# Fitting a minibinder to a RidA family protein

The binder covers a stretch of β-sheet on a RidA family protein from Spirochaetales, along with neighboring loops. This surface mixes aromatic, aliphatic and polar side chains.

Target sequence: MSIEYVETGKAPEAFGPFSQATKSGGWVFTSGAMPLNPSDGSLISGGIAEQTRQTLKNLNSVLSEAGSSLSKVMLITVYLTNMEEFSEMNTVYGEFFSENCPARATVGVNALAKDAKVEMQAVALS

The 65-residue minibinder meets it with a helix, strands and loops.

Starting sequence: SLREQAEAIARTPKAAMEAAAPTPVRVEVTDIEVNDEPDFKIITLDFKIYQGDEEIPAKMSLAMS

The predicted pose of the binder on its target:
């Protein structure tokens, strides 16, 4: 069994030595999806709501390329730089997950790459 | 340490997979790679998923500061 490396132009290009996701044995592991514009990799403008929405769109694009989807996510880890924004993030998150939601951890961190407010990583089945 | 950071990052996905996978699995981190960028670090974990008689190699990366 070998590792498949996932790449799609429908999500932001990797900006370091990593793939957008890897796939092995029916498991999909995404890199941290970030609130970046898929076309040029720039951080989108706006606050936590706009950034959460773009992050989840980018995550779904990577999962789809891997033969998965948001509905097949088992675990999602949400990283926030400001836990006071949790409720606003959570409202937008609920637009993408409504039934049979994945397990979730939400973790506060001091900073994220590219000055993002939010980053999400998923483990899914394909 | 770097290994401790990597193991902390891996703890939640390892626990979730071992608790809830459709087929029972055990997950073991086998290697850690760090790439320093000017403003953040990229941590890559190599790990194995033991599922039945199979050892399934896997890899996961995160960007963090």
């Amino acid at each position: 069994m070998s590792i498949e490396y996932v790449e799609t132009g429908k999500a932001p290009e990797a900006f370091g030595p990593f793939s957008q996701a890897t796939k092995s044995g029916g498991w999909v592991f995404t890199s941290g999806a970030m609130p970046l514009n898929p076309s040029d990799g720039s951080l989108i403008s706006g606050g936590i709501a706009e950034q959460t929405r773009q992050t989840l769109k980018n995550l779904n694009s990577v999962l789809s390329e891997a033969g998965s989807s948001l509905s097949k996510v088992m675990l999602i880890t949400v990283y926030l730089t400001n836990m006071e924004e949790f409720s606003e993030m959570n409202t937008v998150y609920g637009e993408f997950f409504s039934e049979n939601c994945p397990a979730r951890a939400t973790v506060g961190v001091n900073a994220l790459a590219k000055d993002a407010k939010v980053e999400m990583q998923a483990v899914a089945l394909s | 340490s770097l290994r401790e950071q990597a193991e902390a990052i891996a703890r939640t996905p390892k626990a979730a997979m071992e608790a809830a996978a459709p087929t029972p699995v055990r997950v073991e981190v086998t290697d850690i790679e760090v790439n320093d960028e000017p403003d953040f670090k990229i941590i890559t974990l190599d790990f194995k998923i033991y599922q039945g008689d199979e050892e399934i190699p896997a890899k996961m990366s995160l960007a963090m500061s």

All structures and binding changes here are computed predictions, not measurements. Each mutant is compared with its parent, the best design so far.

## p.Thr12Phe and p.Ile56Gln

Would these mutations strengthen how the binder grips the target?

Prediction: No, they weaken the grip, and the parent stays. Binder Thr12, in the helix, rests against target Leu75, while binder Ile56, in the third strand, meets target Met1, Ser24 and Gly25. Added bulk or polarity could disturb these contacts, but the mutant cannot be placed reliably.

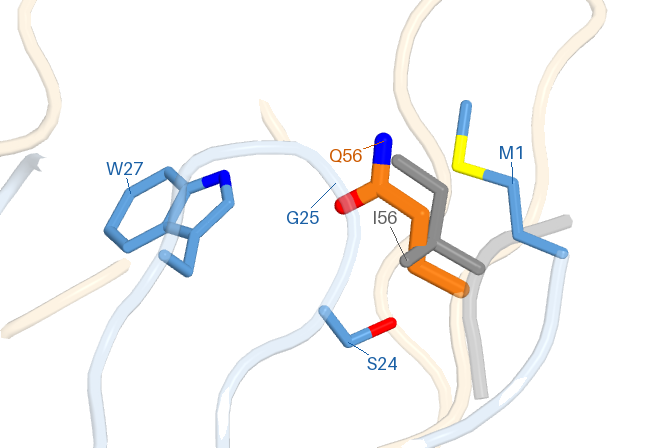
Binder p.Ile56Gln near target Met1, Ser24, Gly25 and Trp27, with the old side chain gray, the new one orange and target residues blue. Only one of the repeated predictions is pictured each time, with dashes for its possible hydrogen bonds; the text counts only contacts that most of the models share.

## p.Met17Ile and p.Thr44Val

Would this pair tighten or loosen the grip?

Prediction: Loosen it, so neither is kept. Binder Met17 reaches from the helix to target Trp27, Phe29 and Val123; binder Thr44, in the second strand, has no lasting contact. Branched isoleucine may fit less readily than flexible methionine, though the mutant's placement is uncertain.

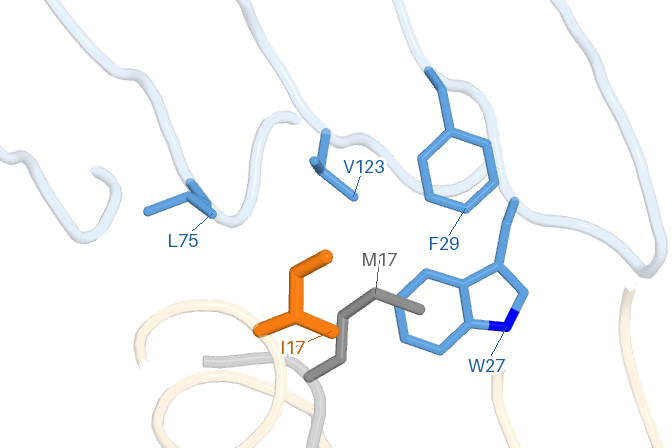
Binder p.Met17Ile beside target Trp27, Phe29, Leu75 and Val123.

## p.Met60Asp and p.Ser61Leu

What do you predict these mutations do to target engagement?

Prediction: Probably much weaker engagement; both are dropped. In the binder's third strand, Met60 contacts target Phe29 and Gln121, and Ser61 touches target Phe18 while its backbone hydrogen-bonds to target Gln121. No dependable complex emerges, plausibly because burying aspartate against an aromatic ring is costly.

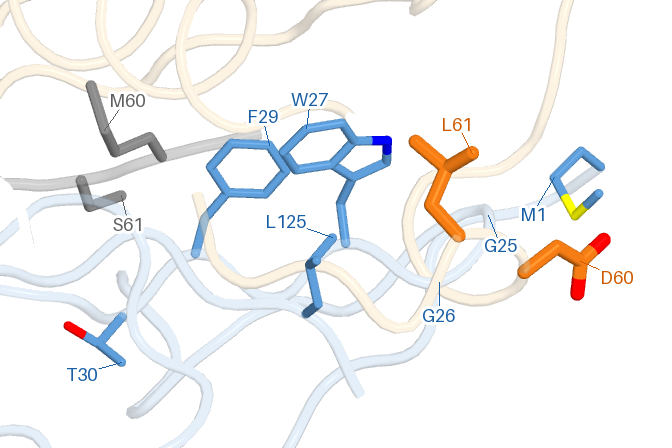
Binder p.Met60Asp and p.Ser61Leu, overlaid on the parent's pose, with target residues including Trp27, Phe29 and Thr30.

## p.Gln51Glu and p.Ala63Thr

Does this pair cost us anything in binding?

Prediction: No, it gains binding and becomes the parent. Binder Ala63, in the third strand, only grazes target Phe15, Ala113 and Glu119, whereas threonine hydrogen-bonds to that glutamate. Binder position 51, in the second strand, goes from brushing target Trp27 to no consistent contact. The added hydroxyl is the likelier contributor, although neither mutation is tested alone.

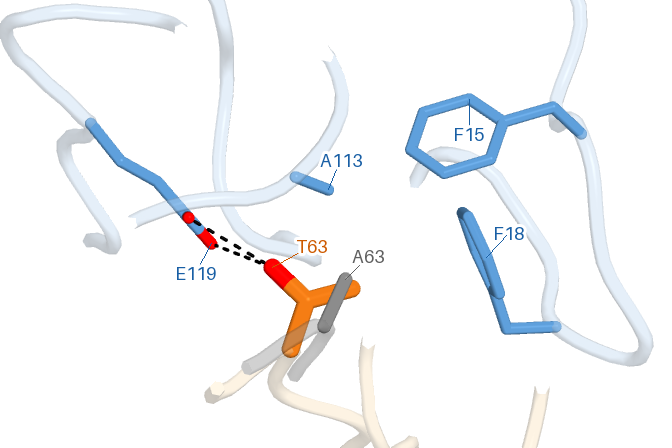
Binder p.Ala63Thr among target Phe15, Phe18, Ala113 and Glu119.

## p.Ala20Pro and p.Ile42Tyr

Would these mutations strengthen the binder's hold?

Prediction: No, they weaken it greatly and are discarded. Binder Ala20, in the helix, skims target Met74; binder Ile42, in the second strand, lies against target Gly16, Pro17 and Phe18. Proline could distort the helix and tyrosine could crowd the target loop, but there is no trustworthy structure to check.

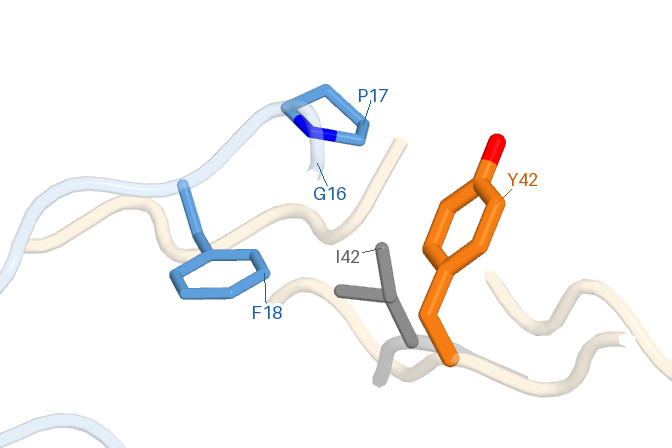
Binder p.Ile42Tyr, overlaid on the parent's pose, with target Gly16, Pro17 and Phe18.

## p.Pro13Gln and p.Ala16Ser

Would these helix mutations tighten or loosen the grip?

Prediction: Tighten it, and both carry forward. Binder position 13 trades contact with target Leu75 for hydrogen bonds to target Thr77 and Gln121, while serine, like alanine, touches target Leu75. Glutamine's amide can both donate and accept hydrogen bonds, which may suit this polar patch well enough to offset packing lost at binder Thr12 and Met17. Binder Val25 and Glu51 also pick up contacts with target Trp27.

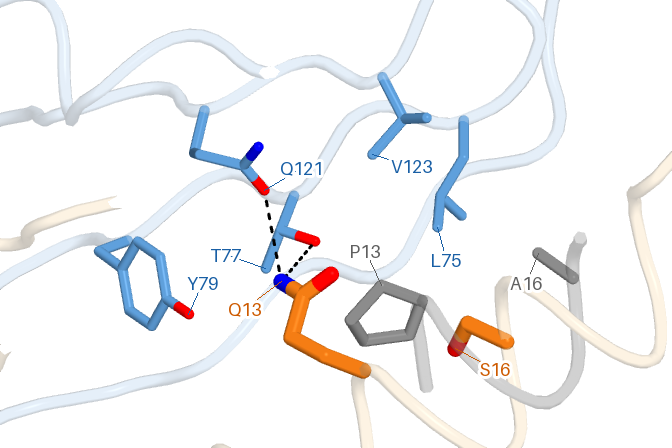
Binder p.Pro13Gln and p.Ala16Ser facing target Leu75, Thr77, Tyr79, Gln121 and Val123.

## p.Lys59Leu

What consequence would you expect for target engagement?

Prediction: Probably weaker engagement, so lysine stays. This position in the binder's third strand keeps its backbone hydrogen bond to target Thr22, and leucine even adds packing there. The contacts do not explain the loss.

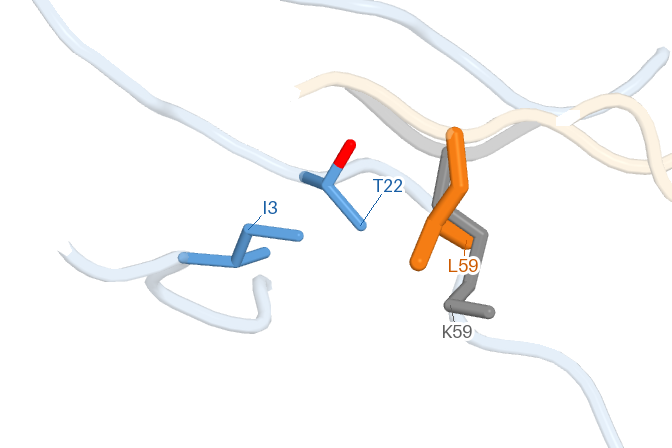
Binder p.Lys59Leu beside target Ile3 and Thr22.

## p.Ala58Gly

Does removing this methyl group cost any binding?

Prediction: No, it gains binding, and glycine is kept. Binder Ala58, in the third strand, sits against target Phe29; glycine only brushes target Ile3 and Phe29. Binder Phe47 now contacts that ring, suggesting that the smaller residue makes room for aromatic packing.

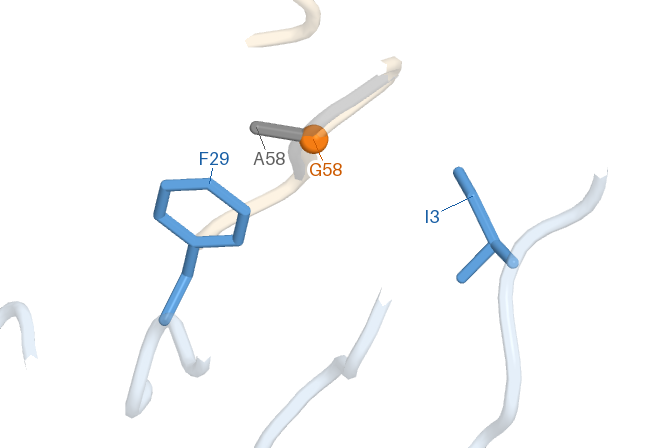
Binder p.Ala58Gly near target Ile3 and Phe29.

## p.Ser16Pro and p.Glu51Asp

Would this pair strengthen the grip?

Prediction: No, it weakens it sharply, and the parent stands. Binder Ser16 touches target Leu75, and binder Glu51 hydrogen-bonds to target Trp27. The mutant has no convincing placement. Proline, lacking a backbone NH, may disrupt the helix, and the shorter aspartate may miss its partner.

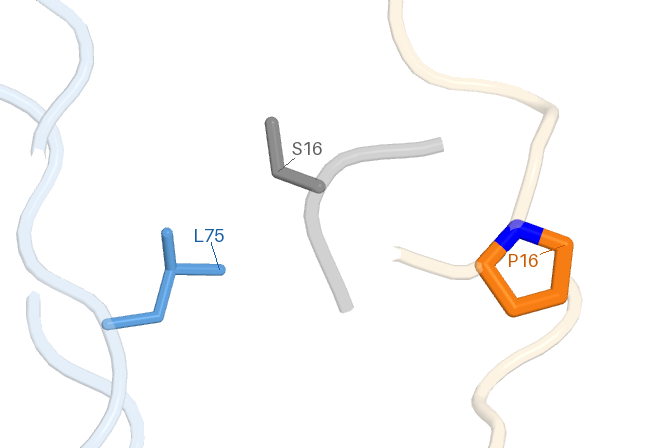
Binder p.Ser16Pro, overlaid on the parent's pose, with target Leu75.

## p.Phe47Tyr and p.Ser61Leu

Would these mutations tighten or loosen the hold?

Prediction: Loosen it greatly; neither is retained. In the binder's second strand, tyrosine loses phenylalanine's contact with target Phe29. Binder Leu61 preserves serine's contacts with target Phe18 and Gly32 but loses the backbone hydrogen bond to target Ser31. Either site may lack room for a larger side chain.

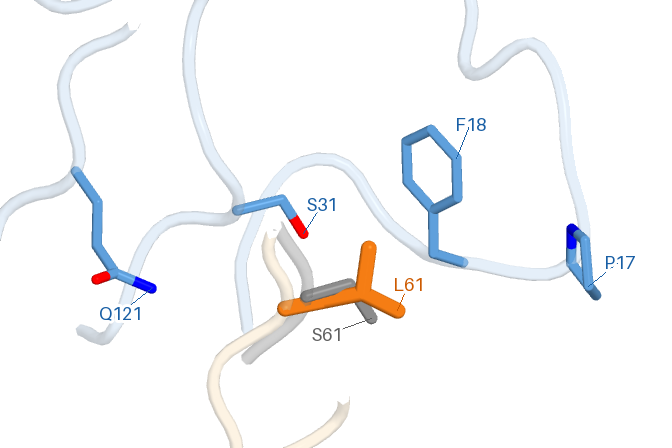
Binder p.Ser61Leu among target Pro17, Phe18, Ser31 and Gln121.

## p.Ile9Val and p.Met17Tyr

How do you predict these helix mutations affect engagement?

Prediction: Probably far weaker engagement, leaving the parent unchanged. Binder Ile9 leans on target Tyr79, and binder Met17 on target Val123. Valine shortens one side chain and tyrosine makes the other bulky and rigid. Either could spoil the fit, but the mutant's position is too uncertain to tell.

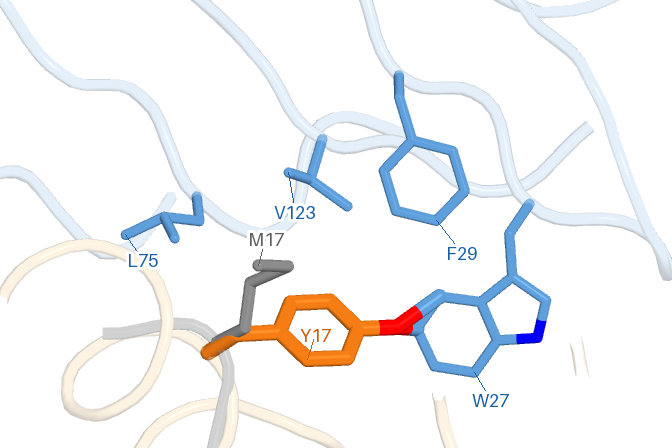
Binder p.Met17Tyr beside target Trp27, Phe29, Leu75 and Val123.

## p.Phe47His and p.Pro57Gln

Does this pair cost us any binding?

Prediction: Yes, much is lost, and both are dropped. Histidine, more polar than phenylalanine, gives up contact with target Phe29. Binder Pro57, in the third strand, nestles among target Met1, Ile3 and Ser24, with a backbone hydrogen bond to the last; glutamine retains only the Ile3 contact. Both losses may contribute.

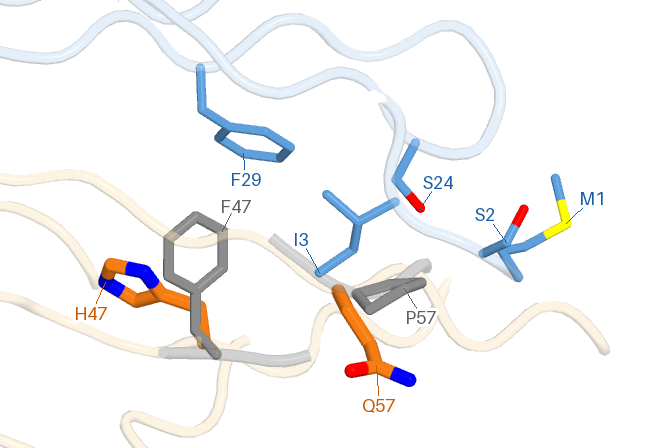
Binder p.Phe47His and p.Pro57Gln with target Met1, Ser2, Ile3, Ser24 and Phe29.

## p.Glu51Asn and p.Ser65Lys

Would these mutations strengthen binding?

Prediction: No, binding stays roughly where it is, and the parent remains. Asparagine loses the hydrogen bond to target Trp27. At the binder's tail, lysine exchanges a backbone hydrogen bond with target Ala111 for a salt bridge with target Asp115. These changes may cancel, or each may matter little.

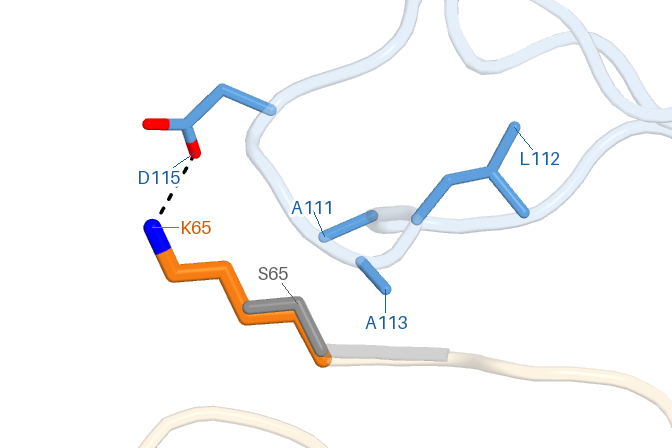
Binder p.Ser65Lys near target Ala111, Leu112, Ala113 and Asp115.

## p.Ser16Glu and p.Leu62Ile

Would this pair tighten or loosen the grip?

Prediction: Tighten it, giving a new parent. Binder Glu16 keeps contact with target Leu75 and also reaches target Ala105, perhaps through length rather than charge. In the binder's third strand, Ile62 touches target Tyr79 as leucine does, and binder Met64 joins it. Isoleucine's preference for strands may help, but the two effects cannot be separated.

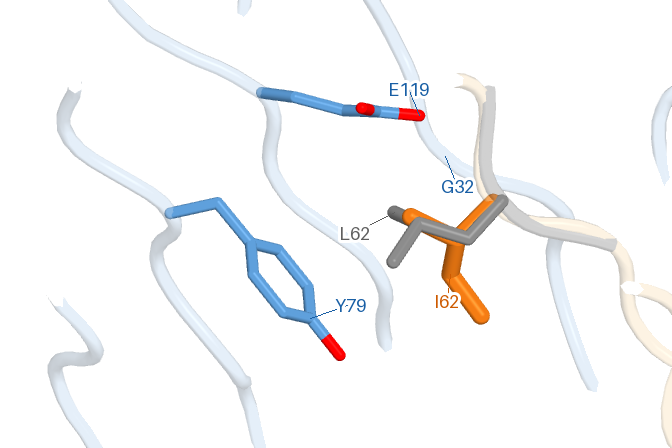
Binder p.Leu62Ile beside target Gly32, Tyr79 and Glu119.

## p.Ala21Leu and p.Met60Pro

What would these mutations mean for target engagement?

Prediction: Probably much weaker engagement; neither is kept. Binder Ala21, in a loop, adjoins target Trp27, and binder Met60 meets target Phe29 and Gln121. Leucine might crowd the tryptophan, while proline removes a long side chain and could kink the strand. Without a reliable complex, both remain conjecture.

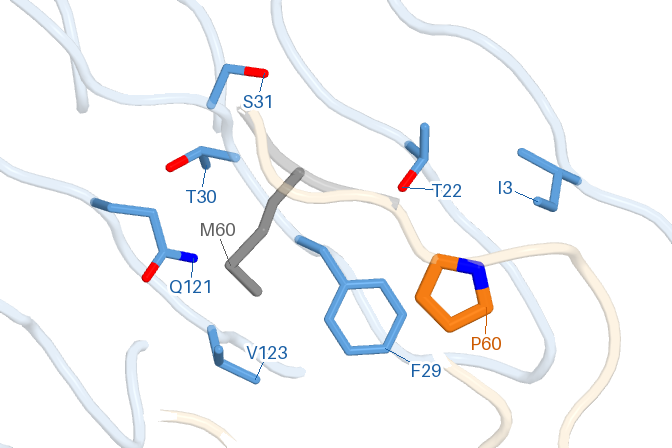
Binder p.Met60Pro, overlaid on the parent's pose, with target residues including Phe29, Gln121 and Val123.

## p.Gln13Met and p.Met17Gln

Does swapping these helix residues cost any binding?

Prediction: Yes, a great deal, so the parent stays. Binder Met13 cannot reproduce glutamine's hydrogen bonds to target Thr77 and Gln121. Binder Gln17 still touches target Val123 but loses target Phe29. The composition is unchanged, which suggests that polar and nonpolar groups must each face a matching patch.

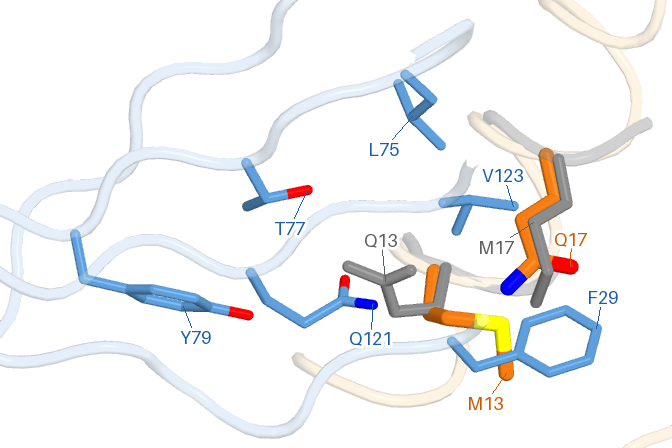
Binder p.Gln13Met and p.Met17Gln with target residues including Phe29, Thr77, Gln121 and Val123.

## p.Phe40Leu and p.Ile49Val

Would these second-strand mutations strengthen the grip?

Prediction: Yes, they strengthen binding and are kept. Binder Leu40 retains target Phe15 but loses target Ala113, and binder Val49 still meets target Trp27 and Phe29. Binder Ile56 gains contact with target Phe29, perhaps because smaller side chains allow repacking. Other contacts disappear, however, so the explanation is incomplete.

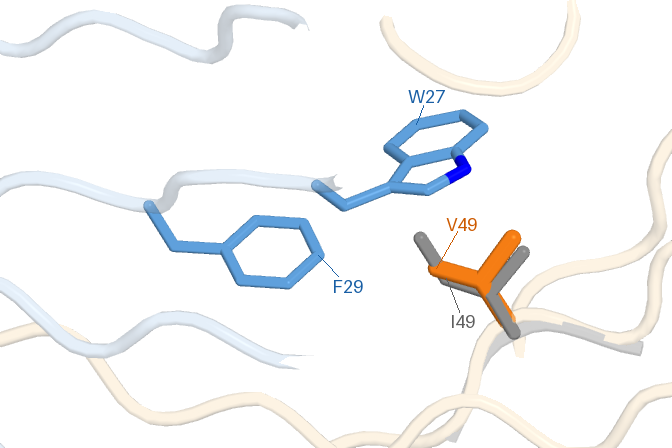
Binder p.Ile49Val beside target Trp27 and Phe29.

## The resulting design

This last mutant is the best overall, with a confidently modelled interface and far better predicted binding than the start. It carries p.Pro13Gln, p.Ala16Glu, p.Phe40Leu, p.Ile49Val, p.Gln51Glu, p.Ala58Gly, p.Leu62Ile and p.Ala63Thr.

Final sequence: SLREQAEAIARTQKAEMEAAAPTPVRVEVTDIEVNDEPDLKIITLDFKVYEGDEEIPGKMSITMS

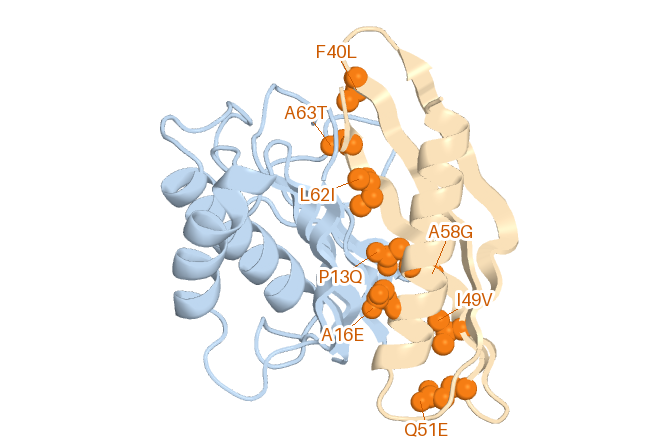
The whole final complex, with the target pale blue, the binder pale orange and side chains that differ from the start as orange spheres.

## What this target wants

The predictions favor nonpolar cover for target Trp27, Phe29 and Val123, supplied by binder Met17, Phe47, Val49, Ile56 and Met60, with Gly58 apparently leaving room. Beside that patch they favor hydrogen-bonding partners: binder Gln13 for target Thr77 and Gln121, and binder Thr63 for target Glu119. The favored binder also has a long Glu16, aliphatic Leu40 and Ile62, Pro57 and a small Ser61.

Most mutations come in pairs, so individual preferences are tentative. On the binder, the predictions argue against replacing Met17, adding polarity at 47 or charge at 60, placing leucine at 59 or 61, and introducing proline at 16, 20 or 60, within the helix and strand that carry much of the interface.